Designing a minibinder for a Lachnospiraceae Metanogen output domain-containing protein

How can a small helical protein cover a surface that mixes oily and charged side chains? The site on this Metanogen output domain-containing protein from Lachnospiraceae is mostly helical, with leucines, cysteines and aromatic rings alongside acidic residues. A binder must fit the nonpolar parts without stranding charges away from water.

Target sequence: MDEMGNWLEDLLGEISSNENQEICQGLLKKCGGHCAERNALPGMEGLKEELAGVERMEEIARIISRHTGAECVPEEDGFLLTYNRGKGCDCSIVRAGYVHSPVFCNCTLGFHQKIWSTIFERPVRVELVETFLRGGNCCSQKVFIK

Starting binder, 76 residues: VREKIRRFLAENPHAGFSFRTLAYVYKEVLELKEASGKITKRQAKRLRDIKEVLANGSDEDVLYAQSIASRAYRAQ

All structures here are generated by a model, and all binding effects are predicted from those interfaces rather than measured. Each mutant carries substitutions in the binder and is compared with the baseline, the best design so far, which is kept unless a mutant improves on it.

1. Problem: What does R46H do in helix 3? Solution: It gives a poorer predicted binder. Binder Arg46 rests against target Trp7 and forms a salt bridge with target Asp10, whereas the mutant cannot be placed reliably. Histidine is shorter and mostly neutral, so it probably cannot reproduce that arrangement.

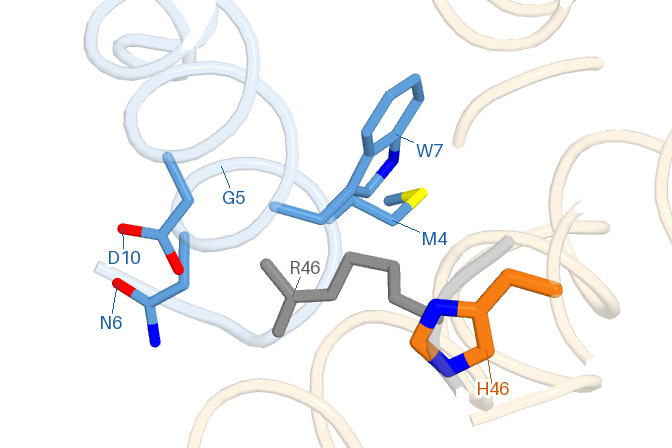
R46H near target Trp7 and Asp10, with the old side chain gray, the new one orange and target residues blue. The close-ups each come from a single predicted structure, whose polar contacts are dashed; the text counts only contacts that most of the models share.

2. Problem: How do F19Y and Y26F in helix 2 fare with Q66R in helix 4? Solution: The mutant is a poorer predicted binder, and its placement is uncertain. In the baseline, Phe19 meets the target's Leu8, Ile93 and Tyr98, Tyr26 its Trp7, Asp10 and Leu11, and Gln66 its Trp7, Leu8 and Tyr98. Adding a hydroxyl, removing another or introducing a charge could each disturb this largely nonpolar patch.

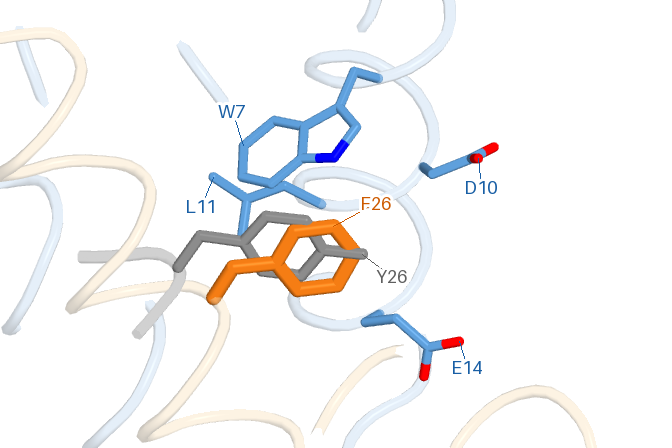
Y26F beside target Trp7, Asp10, Leu11 and Glu14.

3. Problem: What follows from V25W and E28M in helix 2, with A65H in helix 4? Solution: A far poorer predicted binder results, with no dependable binding mode. Binder Val25 lies against target Leu11 and Leu27, binder Glu28 against that same Leu27, and binder Ala65 grazes target Trp7. Tryptophan may be too bulky for valine's space, though the other substitutions could contribute.

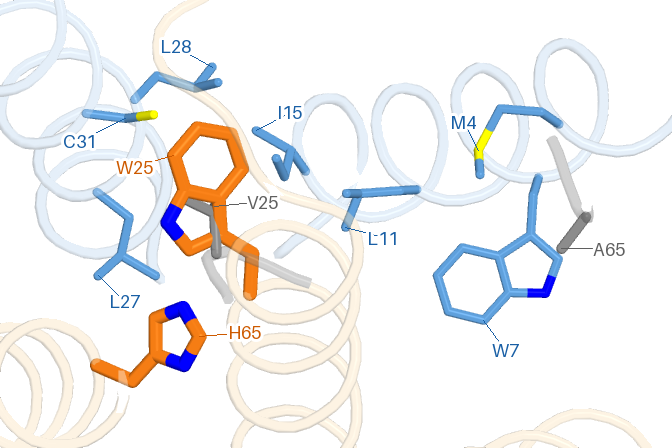
V25W and A65H with target Trp7, Leu11, Leu27 and Cys31.

4. Problem: What is the effect of I68E in helix 4? Solution: This is a better predicted binder, and I68E enters the baseline. Binder Ile68 has no consistent partner, and the glutamate only brushes target Asp2, Glu3 and Asn6. Binder Leu63 and Gln66 lose target Tyr98. These contacts do not explain the gain, particularly with an acid approaching other acids.

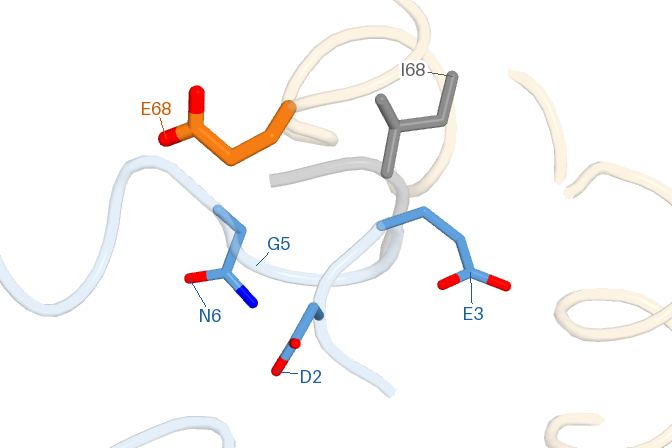
I68E near target Asp2, Glu3 and Asn6.

5. Problem: How does S36N in helix 2 combine with Q43Y in helix 3? Solution: The pair makes a far poorer predicted binder that the model cannot position with confidence. Binder Ser36 only skims target Glu19, but binder Gln43 hydrogen-bonds to target Glu14. Replacing that flexible amide with a rigid ring is a plausible cause, although it is not tested alone.

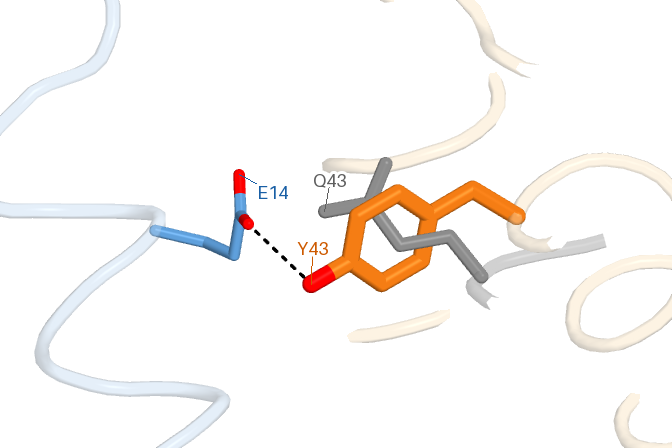
Q43Y beside target Glu14.

6. Problem: What happens with F19D in helix 2? Solution: The mutant is a far poorer predicted binder. Binder Phe19 nestles among target Leu8, Ile93 and Tyr98; with aspartate, no reliable complex emerges. The substitution probably costs twice, removing a broad nonpolar surface and putting a charge in oily surroundings.

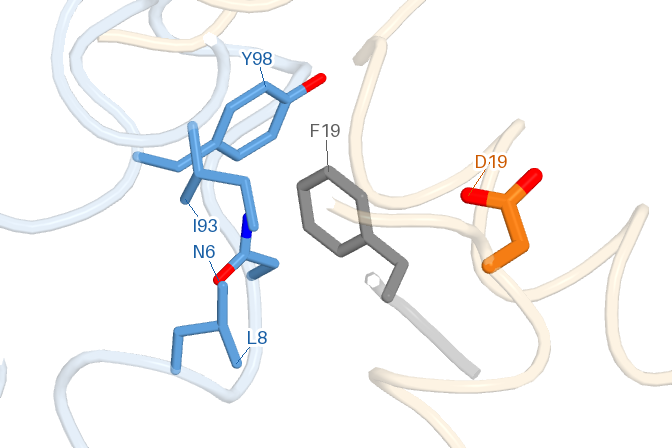
F19D laid onto the earlier design's pose, with target Leu8, Ile93 and Tyr98.

7. Problem: What do F17V, K33R and A65G, in helices 2 and 4, do together? Solution: They yield a poorer predicted binder. Binder Phe17 covers target His34 and Arg38, but valine reaches only the arginine. Binder Arg33 keeps lysine's salt bridge to target Glu14 without its packing, and binder Gly65, like alanine, grazes target Trp7. Binder Val25 also loses target Leu11. Reduced packing and glycine's flexibility may both matter.

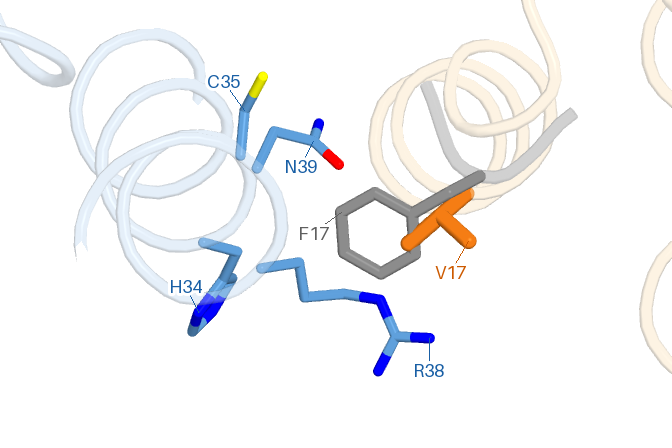
F17V beside target His34 and Arg38.

8. Problem: How does F19Y fare with A69Q and R71W in helix 4? Solution: This mutant is a poorer predicted binder. Binder Tyr19 retains target Leu8 and Ile93 but exchanges Tyr98 for Trp7. Binder position 69 still skims target Glu3, while position 71 loses its faint contact with target Asn6 and Trp7. Binder Phe8 gains target Met4. Both F19Y mutants fall short, hinting that the hydroxyl fits badly, but neither isolates it.

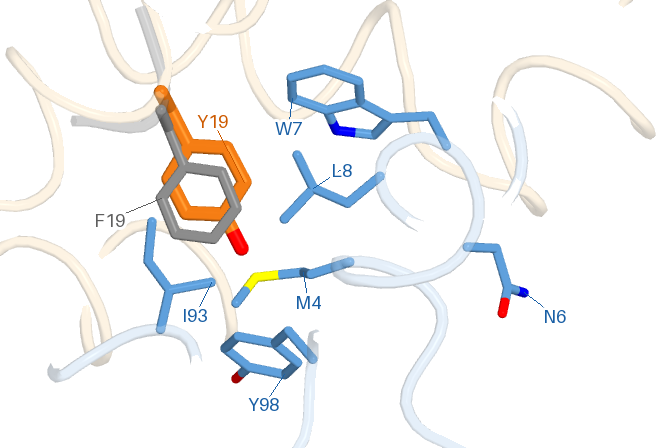
F19Y among target Trp7, Leu8, Ile93 and Tyr98.

9. Problem: What comes of L22M, R46K and A69K, in helices 2, 3 and 4? Solution: The result is a poorer predicted binder. Binder Met22 keeps leucine's target partners, Leu8, Cys31 and Phe104, and adds Trp7 and Leu28. However, binder Lys46 lacks arginine's salt bridge to target Asp10 and only brushes Trp7. Binder Tyr26 loses Asp10 too, and binder Lys69 has no lasting partner. A new bridge from binder Arg71 to target Glu3 does not rescue the mutant. Together with R46H, this suggests that arginine's reach and shape matter.

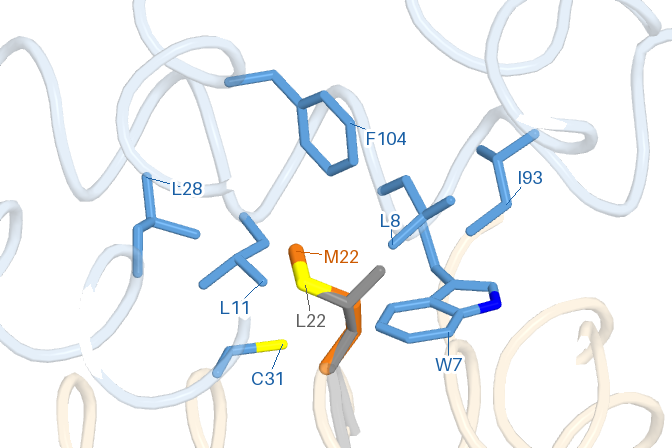
L22M among target Trp7, Leu8, Leu28, Cys31 and Phe104.

10. Problem: What do T21Q in helix 2 and Q66M in helix 4 produce? Solution: They produce a far better predicted binder, and both join the baseline. Binder position 21 shifts from target Cys31 to His34. Binder Met66 lies against target Trp7 as glutamine does, but its nonpolar chain may suit the ring better. Elsewhere, binder Phe17 gains target Cys35, binder Val25 gains target Cys31, and binder Ser67 hydrogen-bonds to the backbone of target Glu3, though binder Phe19 loses target Tyr98. Neither substitution can be credited alone.

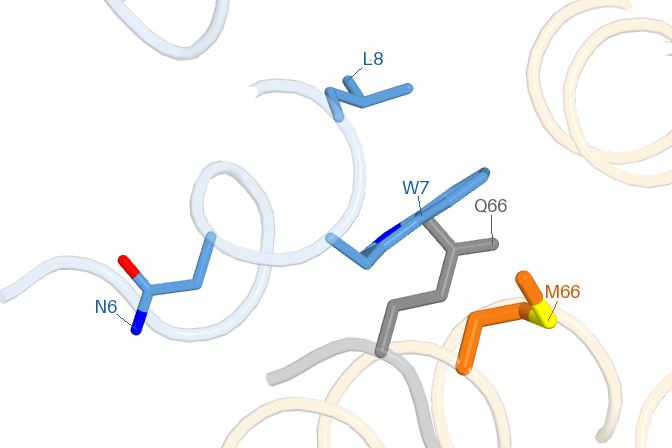
Q66M beside target Asn6, Trp7 and Leu8.

11. Problem: What does A15G do in helix 2? Solution: It makes a poorer predicted binder. Both side chains' positions lie only lightly against target Ser92. Binder Phe19 regains target Tyr98, but the binder's Lys4, Phe8 and Leu63 lose the target's Met4, Ser92 and Trp7, respectively. Glycine may loosen the helix and shift its neighbors.

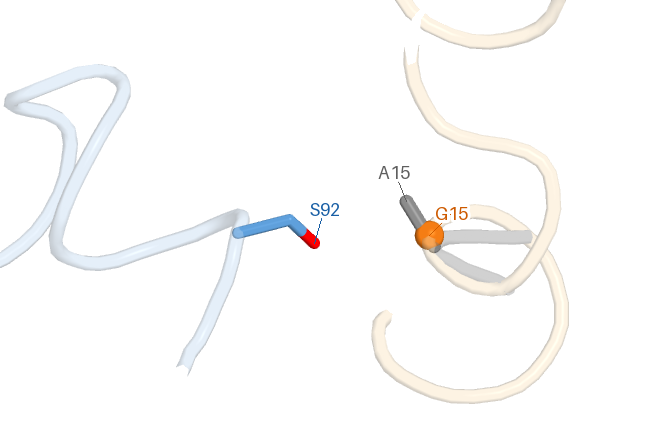
A15G near target Ser92.

12. Problem: How do I5V in helix 1 and E28R in helix 2 compare with the baseline? Solution: The mutant is an equivalent predicted binder, so neither is kept. Binder position 5 still meets target Met4, and position 28 target Leu27. Binder Val29 and Ser67 gain nonpolar contacts, while the Ser67 hydrogen bond and a bridge from binder Arg74 to target Glu9 disappear. Position 28 probably packs through its carbon chain, which would explain why reversing its charge is tolerated.

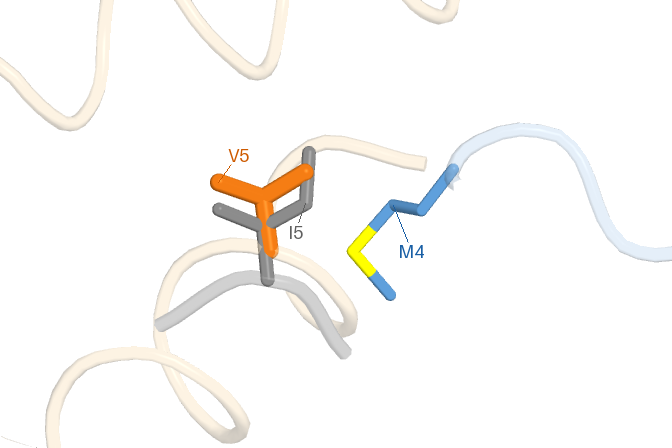
I5V beside target Met4.

13. Problem: What follows from V25F, V29T and L32A, all in helix 2? Solution: A far poorer predicted binder emerges, without a trustworthy placement. In the baseline, Val25 meets the target's Leu11, Leu27 and Cys31, Val29 its Ile15 and Cys24, and Leu32 skims its Ile23, Cys24 and Leu27. The mutant adds bulk, adds polarity and removes surface along one oily strip. As with V25W, crowding at position 25 is plausible but not isolated.

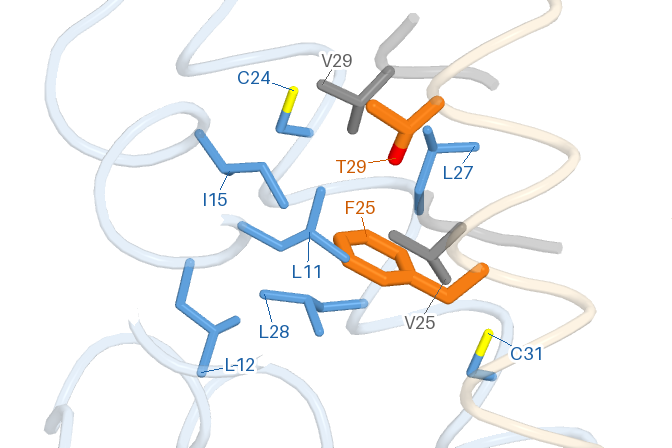
V25F and V29T with target Leu11, Ile15, Cys24, Leu27 and Cys31.

14. Problem: What do A15S and E28R do with V53I in helix 3? Solution: The mutant is a comparable predicted binder and is not adopted. Binder Ser15 brushes target Ser92 like alanine, binder Arg28 keeps target Leu27, and binder position 53 has no regular partner either way. Binder Ser67 loses its hydrogen bond to target Glu3, apparently at little cost.

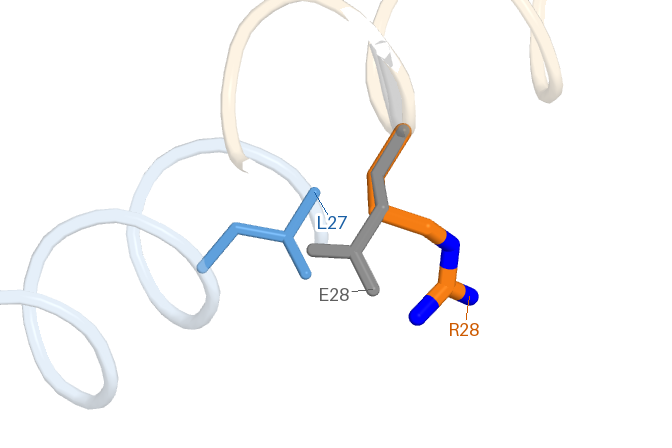
E28R beside target Leu27.

15. Problem: How does F17L fare in helix 2? Solution: It is a poorer predicted binder. Binder Phe17 spans target His34, Cys35 and Arg38, while leucine retains only Arg38. Binder Leu22 gains target Leu11, but the binder's Val25, Tyr26 and Arg74 lose the target's Cys31, Trp7 and Glu9, respectively. Valine shows a similar loss of coverage, suggesting that this surface needs a broad ring.

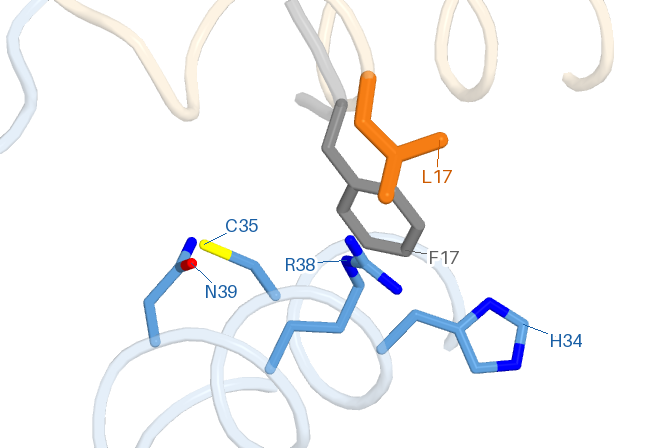
F17L beside target His34, Cys35 and Arg38.

16. Problem: What happens when S18M accompanies E28R in helix 2? Solution: The pair gives a poorer predicted binder. Binder Ser18 grazes target Cys35, Asn39 and Ile93, whereas methionine settles against Cys35. Binder Arg28 keeps target Leu27. However, the binder's Phe8, Phe17 and Gln21 lose the target's Ser92, Cys35 and His34, respectively, so methionine may partly displace its neighbors.

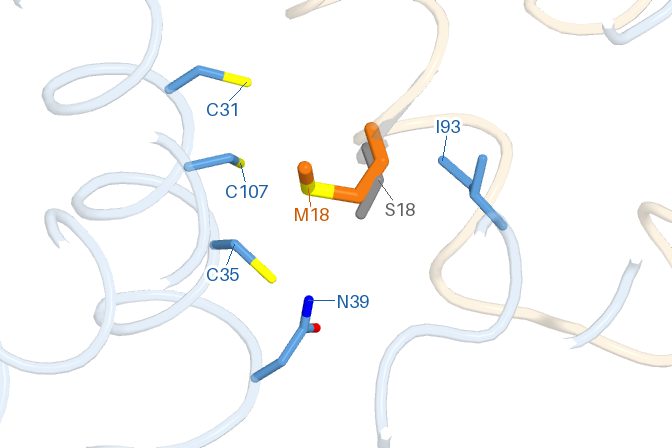
S18M near target Cys35, Asn39 and Ile93.

17. Problem: What happens when S18M accompanies K45A and V53I in helix 3? Solution: This combination is a better predicted binder, and all three enter the baseline. Binder Met18 again takes over target Cys35 from binder Phe17. Binder Ile53 now reaches target Trp7, while position 45 stays off the interface. The binder's Phe19, Leu22 and Tyr26 gain the target's Tyr98, Leu11 and Glu14, respectively, although binder Lys4 and Phe8 lose target Met4 and Ser92. Since S18M and V53I each appear in mutants that do not improve, the benefit may depend on the combination, or on K45A.

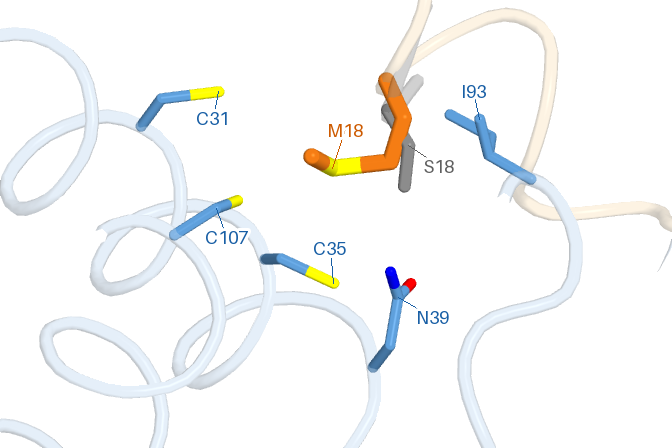
S18M with target Cys31, Cys35 and Ile93.

18. Problem: What is the effect of Y26L in helix 2? Solution: The mutant is a far poorer predicted binder. Binder Tyr26 stretches across target Trp7, Asp10, Leu11 and Glu14, but leucine holds only Leu11. Binder Leu30 and Gln43 also stop packing against Glu14, and binder Phe19 loses target Tyr98. New contacts with target Trp7 and Leu11 do not compensate. Tyrosine's ring and hydroxyl seem well suited to this boundary between oily and acidic surface.

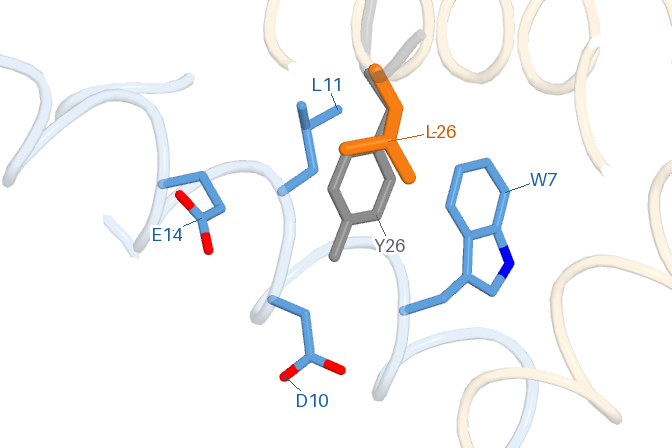
Y26L beside target Trp7, Asp10, Leu11 and Glu14.

19. Problem: What do H14F and L22D do in helix 2? Solution: Together they make a far poorer predicted binder. Binder His14 hydrogen-bonds to target Asn39, which phenylalanine merely brushes. Binder Leu22 sits among target Leu8, Leu11, Cys31 and Phe104, and aspartate keeps only Leu8. Other helix 2 residues pick up nonpolar contacts, but packing around target Glu14 recedes. Burying a charge is probably costly, and the lost hydrogen bond may add to it.

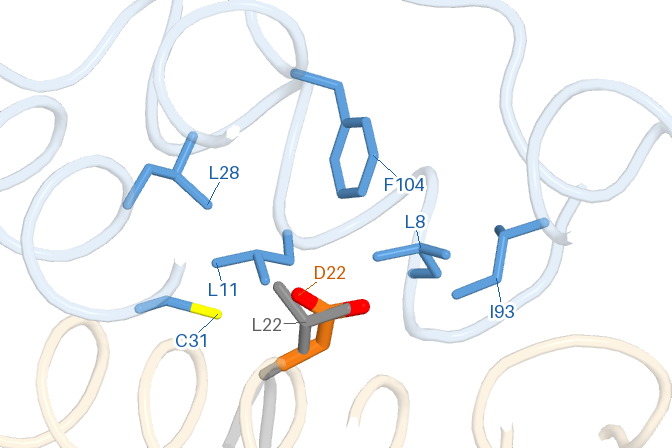
L22D among target Leu8, Leu11, Cys31 and Phe104.

The best design is mutant 17, carrying S18M, T21Q, K45A, V53I, Q66M and I68E. It is a far better predicted binder than the start, with a confidently modelled interface.

Final sequence: VREKIRRFLAENPHAGFMFRQLAYVYKEVLELKEASGKITKRQAARLRDIKEILANGSDEDVLYAMSEASRAYRAQ

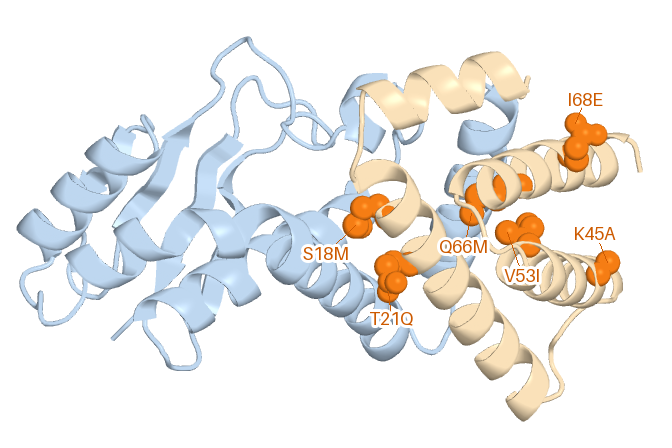
The final complex, with the target pale blue, the binder pale orange and side chains that differ from the start shown as orange spheres.

The predictions favor a binder whose helix 2 carries the interface. Single substitutions support aromatic residues at three binder positions: Phe17 against target His34 and Arg38, Phe19 among target Met4, Leu8, Ile93 and Tyr98, and Tyr26 across target Trp7, Asp10, Leu11 and Glu14. They also support binder Arg46, paired with target Asp10, and Glu68, whose benefit remains unexplained.

Combined substitutions suggest keeping nonpolar Leu22 and compact Val25 and Val29 on the binder, along with His14 and Gln43 for hydrogen bonds to target Asn39 and Glu14. The best design also places its Ile53 and Met66 against target Trp7 and its Met18 against target Cys35, though their individual worth is unknown. Binder position 28 appears to accept either charge.

The predictions disfavor acids at binder positions 19 and 22, large rings at 25, smaller aliphatic residues at 17 and 26, shorter replacements for Arg46, and glycine at 15.